# Mutations in a minibinder against a Kyanoviridae tRNA ligase phosphodiesterase domain

The starting design is an 86-residue minibinder modelled with its third and fourth helices against a tRNA ligase phosphodiesterase domain-containing protein from unclassified Kyanoviridae.

Target sequence, possibly a single domain: MKGILWLALNSPTFPVECIYNPVQHLHVTLEYGVNYESCDFLIGRKVEVIAVANCWNDKVQALQVNLPPEYAAICNNVHPHMTISTADNVRPVESNNMLSGEYNELTVQIVMQTTVDFITLMK

Starting binder: MRRRRREARSYNDIRAYPKDMKAAIEEYLEEAFGSDRYDERIEELLDFIEEFKRIRVEDDEEFKVAMEVYVFMRKALRKLRRLRAQ

Here is the predicted structure of the unmutated complex.
């Protein structure tokens, strides 16, 4: 069963103001198109994620994050991130464009508690 | 059709099982690194990953070993796919 392996934010409360419309189901994507059976030993593990930059443009706002080494090693994104708000009529793929070149560093890094979860793809 | 691997978990604890798989995969990949049979090698590595599906992890020590093996296999798969795309 193929799906998305990601880190789901345990609590939606954190000290960064949303510029745009808040995203539901805040997460950091690790792997896309993986089989549940190969990674189910990971599901439910608690993972601390550290936000280091608040990045935005006219379409999306995302936190650039540092992951623990073992999770960073399996993350497919060169710049792991958590999208926290989007402007009206913005597609989720817009976050990838923003993180390729624009960001503002956080003056105080934020520790966020996440849980490994798996989202099934229906194709 | 993919052939079933031998069942290593029935006589080893999980710490021994992931280490054995890591060692076998490392040896296999070193033999295949200069090979142009990347499609076959990717299929074989996916078979190793599929055998991971029944791993039982009971404590943090077992998890660390299982995670190390998972990380290694995912990195190896990405490397083989890059080599195939050359």
């Amino acid at each position: 069963m193929k799906g998305i392996l990601w880190l789901a934010l345990n609590s939606p409360t954190f000290p960064v103001e949303c510029i745009y419309n808040p995203v539901q189901h805040l997460h950091v994507t690790l792997e896309y198109g993986v089989n549940y059976e190969s990674c189910d030993f990971l599901i439910g593990r608690k993972v601390e994620v550290i936000a280091v930059a608040n990045c935005w443009n006219d379409k999306v706002q995302a936190l650039q994050v540092n992951l623990p080494p073992e999770y960073a090693a399996i993350c497919n994104n060169v710049h792991p991130h958590m999208t926290i708000s989007t402007a009206d009529n913005v597609r989720p793929v817009e976050s990838n464009n923003m993180l390729s070149g624009e960001y503002n560093e956080l003056t105080v890094q934020i520790v966020m508690q996440t849980t490994v979860d798996f989202i099934t793809l229906m194709k | 059709m993919r052939r079933r691997r031998r069942e290593a978990r029935s006589y080893n604890d999980i710490r021994a099982y992931p280490k054995d798989m890591k060692a076998a995969i490392e040896e296999y990949l070193e033999e295949a690194f200069g090979s142009d049979r990347y499609d076959e090698r990717i299929e074989e590595l996916l078979d190793f990953i599929e055998e991971f599906k029944r791993i039982r992890v009971e404590d943090d020590e077992e998890f660390k070993v299982a995670m190390e093996v998972y990380v290694f296999m995912r990195k190896a798969l990405r490397k083989l796919r890059r080599l195939r795309a050359q």

The binder's Phe52, Val57, Phe63, Ala66, Met67 and Tyr70 gather around target Phe41. Binder Asp60 and Arg74 form salt bridges with target Arg45 and Glu31, respectively.

All structures and effects on binding are computed, not measured. Each candidate is compared with the parent, the best design so far, and its mutations are kept only if it replaces that parent.

## K75Y

K75Y is expected to hurt binding. Binder Lys75, in helix 4, rests against target Ala73, whereas the tyrosine variant has no reliable pose. A rigid ring may fit this spot less well than a flexible chain.

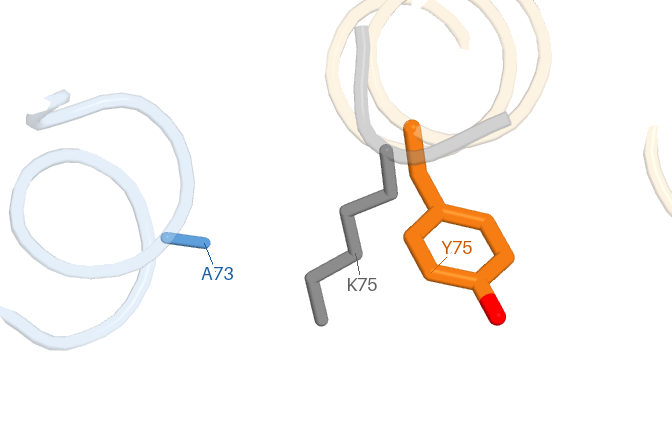
K75Y beside target Ala73, with the old side chain gray, the new one orange and target residues blue. These views use one predicted model apiece and draw its polar contacts as dashes; the text follows the consensus of the predictions, so the two can differ.

## A66I

The prediction is that A66I hurts. Binder Ala66, also in helix 4, lies against target Phe41. With isoleucine the placement becomes uncertain, suggesting little room for a branched side chain.

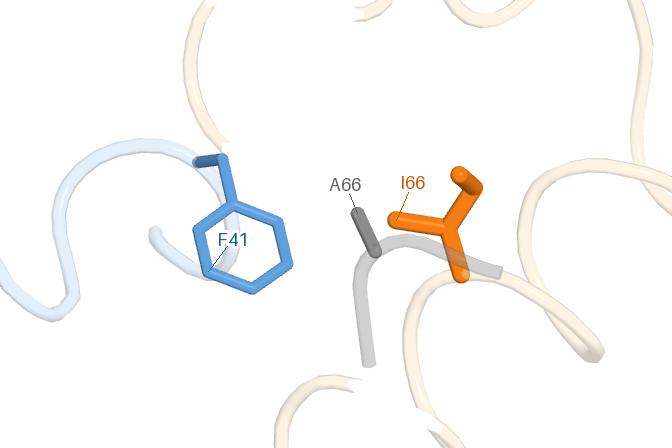
A66I beside target Phe41.

## E50D+A66D+R78Q

Together, E50D+A66D+R78Q are expected to hurt. In the parent, Glu50 only grazes target Asn35, while Arg78 hydrogen-bonds to target Asn76 and the Ala73 backbone. No dependable pose emerges, perhaps because glutamine lacks arginine's reach or Asp66 puts a charge against target Phe41.

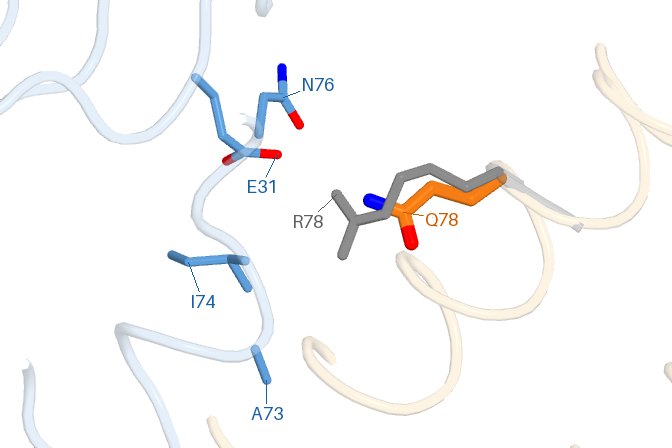
R78Q overlaid on the parent's pose, with target Glu31, Ala73, Ile74 and Asn76.

## K53R+Y70H

K53R+Y70H is likely to hurt as well. Binder Lys53 touches target Glu37, and Tyr70 hydrogen-bonds to target Glu31 while packing against Cys39, Phe41, Leu42 and Ile74. The variant cannot be placed confidently. Arginine preserves the charge, so the shorter, more polar histidine is the likelier cause, though neither is tested alone.

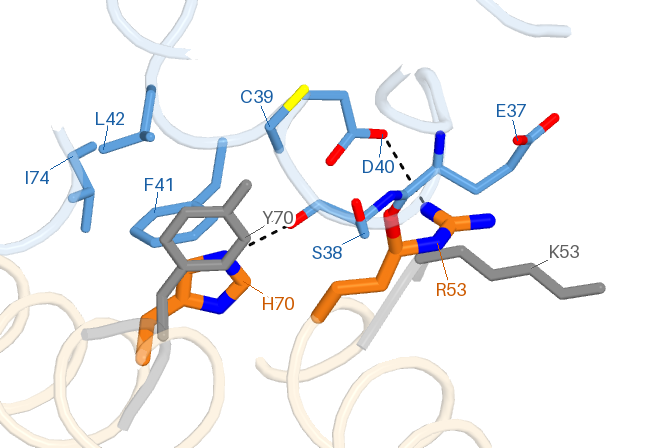
K53R+Y70H among target Glu37, Ser38, Cys39, Phe41, Leu42 and Ile74.

## F63L

On its own, F63L is expected to hurt. Binder Phe63 in helix 4 spans target Phe41, Leu42 and Arg45. Leucine leaves the pose unresolved, which suggests that this patch needs a broad ring as well as hydrophobicity.

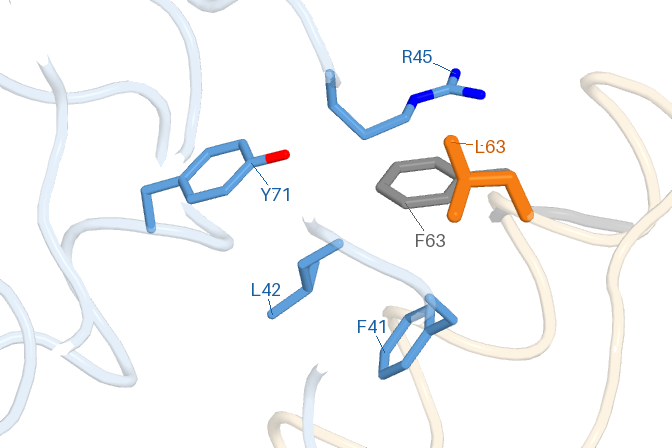
F63L overlaid on the parent's pose, with target Phe41, Leu42, Arg45 and Tyr71.

## E50K+A66M+R74E

Predicted binding suffers with E50K+A66M+R74E, and no firm pose results. Binder Glu50 is peripheral, but Glu74 replaces the salt-bridge partner of target Glu31 with a like charge. Methionine may also crowd target Phe41 where alanine fits.

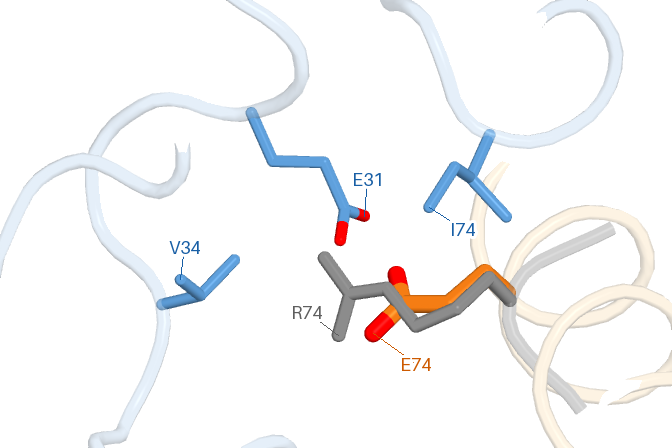
R74E overlaid on the parent's pose, with target Glu31, Val34 and Ile74.

## D60E+A66Y+M67I

D60E+A66Y+M67I is expected to hurt. It lengthens the binder's acid facing target Arg45, enlarges Ala66, and replaces Met67, which fits among target Phe41, Leu42, Glu70 and Tyr71. The resulting pose is unreliable. Every candidate enlarging Ala66 fares worse, consistent with tight space, but only A66I isolates that position.

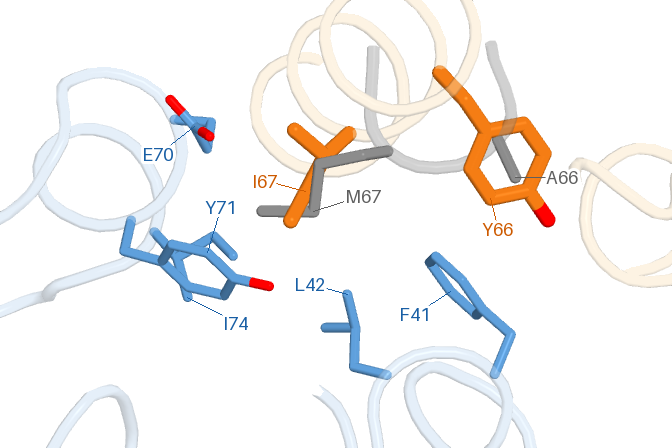
A66Y+M67I near target Phe41, Leu42, Glu70, Tyr71 and Ile74.

## E51V+K53E

E51V+K53E is expected to help greatly and becomes the parent. Both lie in helix 3, where position 51 has no steady target contact before or after. Glu53 keeps lysine's contact with target Glu37 and adds packing and a hydrogen bond to Ser38. Elsewhere, binder Tyr70 reaches target Ser38 and Arg78 pairs with Glu31, while Arg74 leaves target Ile74. The new hydrogen bond may contribute, but the two mutations are not separated.

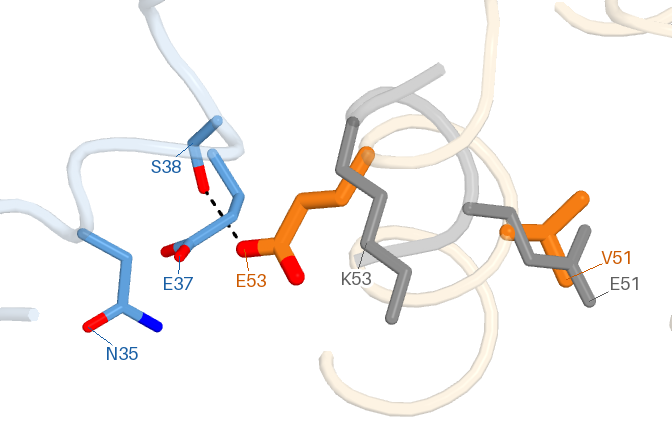
E51V+K53E with target Asn35, Glu37 and Ser38.

## F63L+M67T+R74G

A large loss is predicted for F63L+M67T+R74G, with no trustworthy pose. Binder residues 63 and 67 both shrink over target Phe41 and Leu42. Glycine removes the side chain that pairs with target Glu31 and may loosen helix 4.

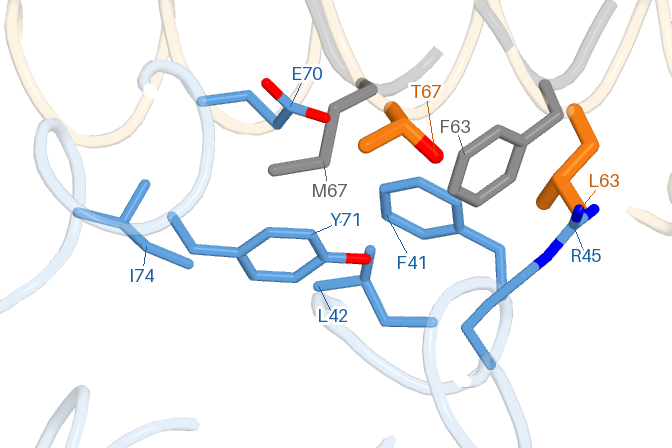
F63L+M67T overlaid on the parent's pose, with target Phe41, Leu42, Arg45, Glu70, Tyr71 and Ile74.

## I49V+D60S

I49V+D60S is expected to hurt badly, and its placement is uncertain. Binder Ile49 merely brushes target Ser38 in the parent, whereas Asp60 pairs with Arg45. Serine cannot form that salt bridge, a plausible but unproven explanation.

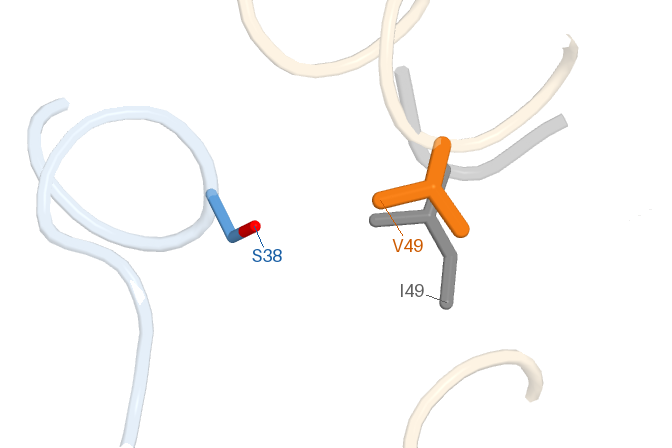
I49V beside target Ser38.

## R74K

R74K is expected to help and is carried forward. Lysine keeps the salt bridge to target Glu31 and also packs against it, so the slimmer cation may fit better. Binder Glu53 shifts its hydrogen bond from target Ser38 to Asn35. Binder Tyr70 and Val71 lose contact with target Ser38 and Ile74, respectively.

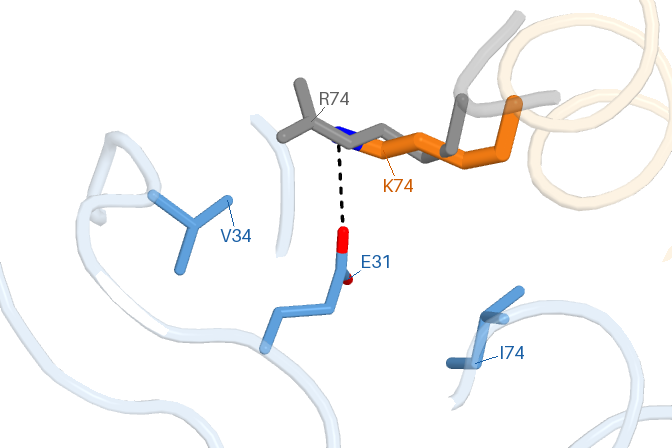
R74K with target Glu31, Val34 and Ile74.

## V57A+M67H+K74A

Modelling indicates that V57A+M67H+K74A hurts severely, leaving no credible pose. Alanine trims the binder's loop residue Val57, which touches target Phe41, and eliminates Lys74's charge opposite Glu31. Histidine brings polarity to Met67's largely hydrophobic surroundings. Any of these could contribute.

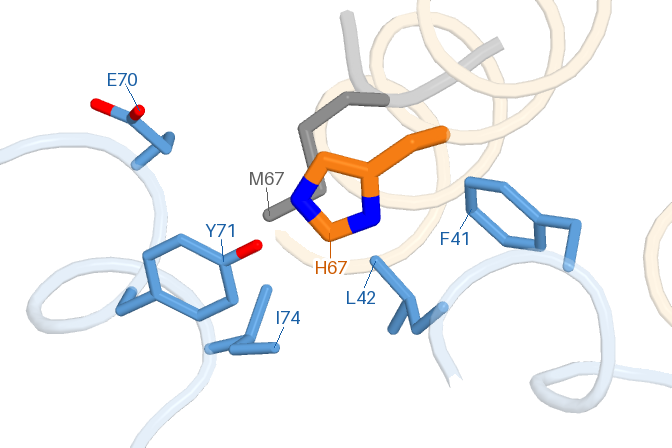
M67H overlaid on the parent's pose, with target Phe41, Leu42, Glu70, Tyr71 and Ile74.

## F52L+E53K+F63Y

F52L+E53K+F63Y is expected to hurt considerably. Binder Leu52 loses phenylalanine's contact with target Phe41 and only skims Ser38. Lys53 retains target Glu37 but gives up Asn35 and Ser38. Tyr63 preserves the ring's packing and adds a hydrogen bond to target Tyr71, so the losses along helix 3 seem the likelier cause.

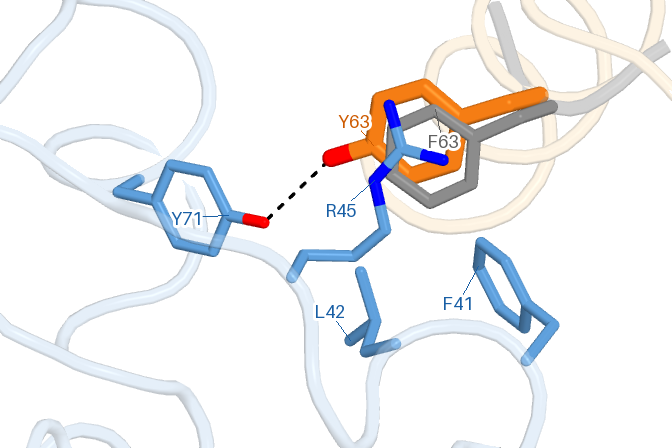
F63Y with target Phe41, Leu42, Arg45 and Tyr71.

## F63L+M67F

The predicted cost of F63L+M67F is large. These binder positions both cover target Phe41 and Leu42, and moving the ring from one to the other yields no secure pose. F63L is already unfavorable alone, so this says little about Phe67.

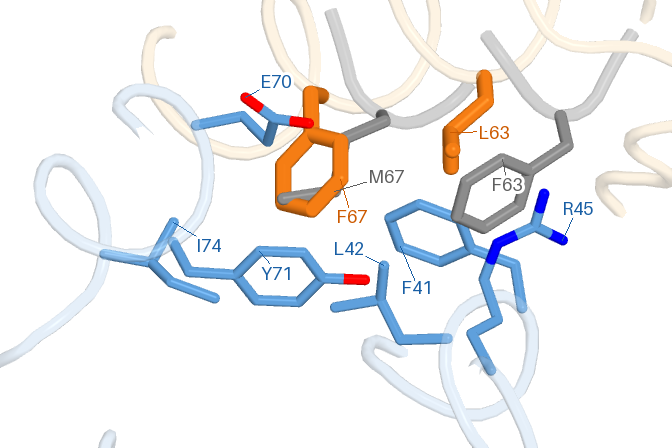
F63L+M67F near target Phe41, Leu42, Arg45, Glu70, Tyr71 and Ile74.

## S35K+F48A+E58R

S35K+F48A+E58R is expected to hurt. Neither the binder's loop positions 35 and 58 nor helix 3 position 48 steadily contacts the target, before or after. Binder Tyr70 loses target Cys39, but the contacts offer no direct explanation.

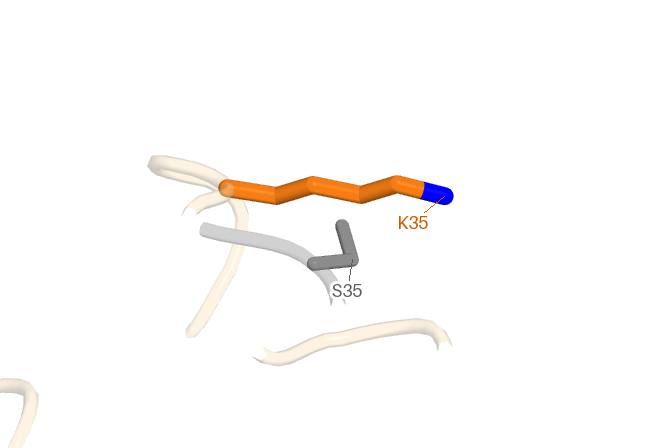
S35K, with no target residue close enough to draw.

## E53I+I55V+Y70L

E53I+I55V+Y70L should hurt substantially, according to the prediction, and its pose is unclear. Isoleucine and leucine cannot supply the side-chain hydrogen bonds from binder Glu53 and Tyr70 to target Asn35 and Glu31. Valine also shortens the binder's loop residue Ile55, which touches target Phe41 in the parent.

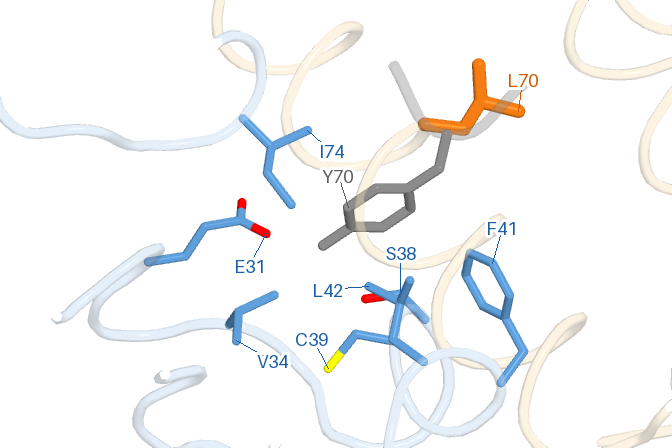
Y70L overlaid on the parent's pose, with target Glu31, Ser38, Cys39, Phe41, Leu42 and Ile74.

## Y28F+E30R+M67F

Y28F+E30R+M67F is expected to help and becomes the parent. Binder Phe67 keeps methionine's contacts and extends to target Ile74, this time with Phe63 intact. Binder Tyr70 regains target Ser38, while Val57 leaves target Phe41 and Val71 leaves Glu70. The ring plausibly fills the patch better, although the helix 2 mutations, which make no steady target contact, could act indirectly.

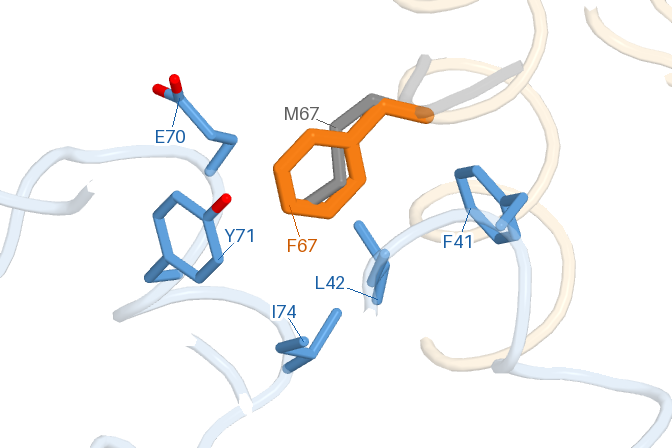
M67F among target Phe41, Leu42, Glu70, Tyr71 and Ile74.

## S10N+K75A

S10N+K75A is expected to hurt sharply, with no convincing placement. In the parent, Ser10 in helix 1 has no steady target contact and Lys75 scarcely reaches target Ala73. These contacts do not explain the loss.

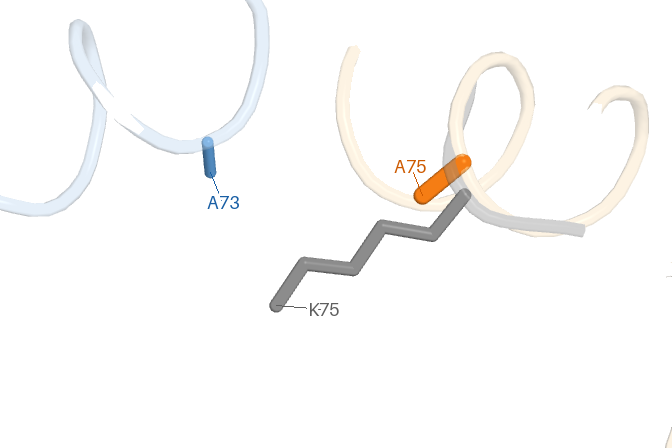
K75A overlaid on the parent's pose, with target Ala73.

## What this target wants from a binder

The best design carries Y28F+E30R+E51V+K53E+M67F+R74K. Its interface is confidently modelled, and its predicted binding is far better than that of the starting design.

Final binder: MRRRRREARSYNDIRAYPKDMKAAIEEFLREAFGSDRYDERIEELLDFIEVFERIRVEDDEEFKVAFEVYVFMKKALRKLRRLRAQ

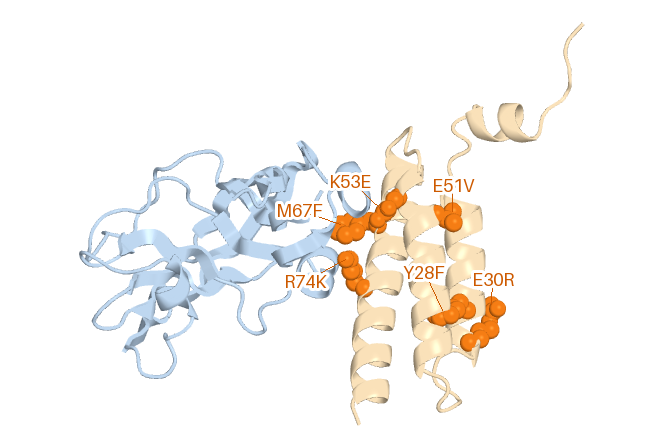
The final complex, with the target pale blue, the binder pale orange and mutated side chains as orange spheres.

The predictions favor an aromatic cluster around target Phe41 and Leu42, made of binder Phe52, Phe63, Phe67 and Tyr70, with a small Ala66 among them. Polar partners border it: binder Glu53 for target Asn35, Asp60 for Arg45, and both Lys74 and Tyr70 for Glu31. Binder Arg78 hydrogen-bonds to the backbone of target Ala73 and Ile74.

Single mutations support lysine over arginine at binder position 74 and argue against leucine at 63, isoleucine at 66 and tyrosine at 75. With less certainty, combined mutations argue against replacing Tyr70 or removing the charges at 60 and 74. Positions with little target contact also deserve care, since changing them can lower predicted binding.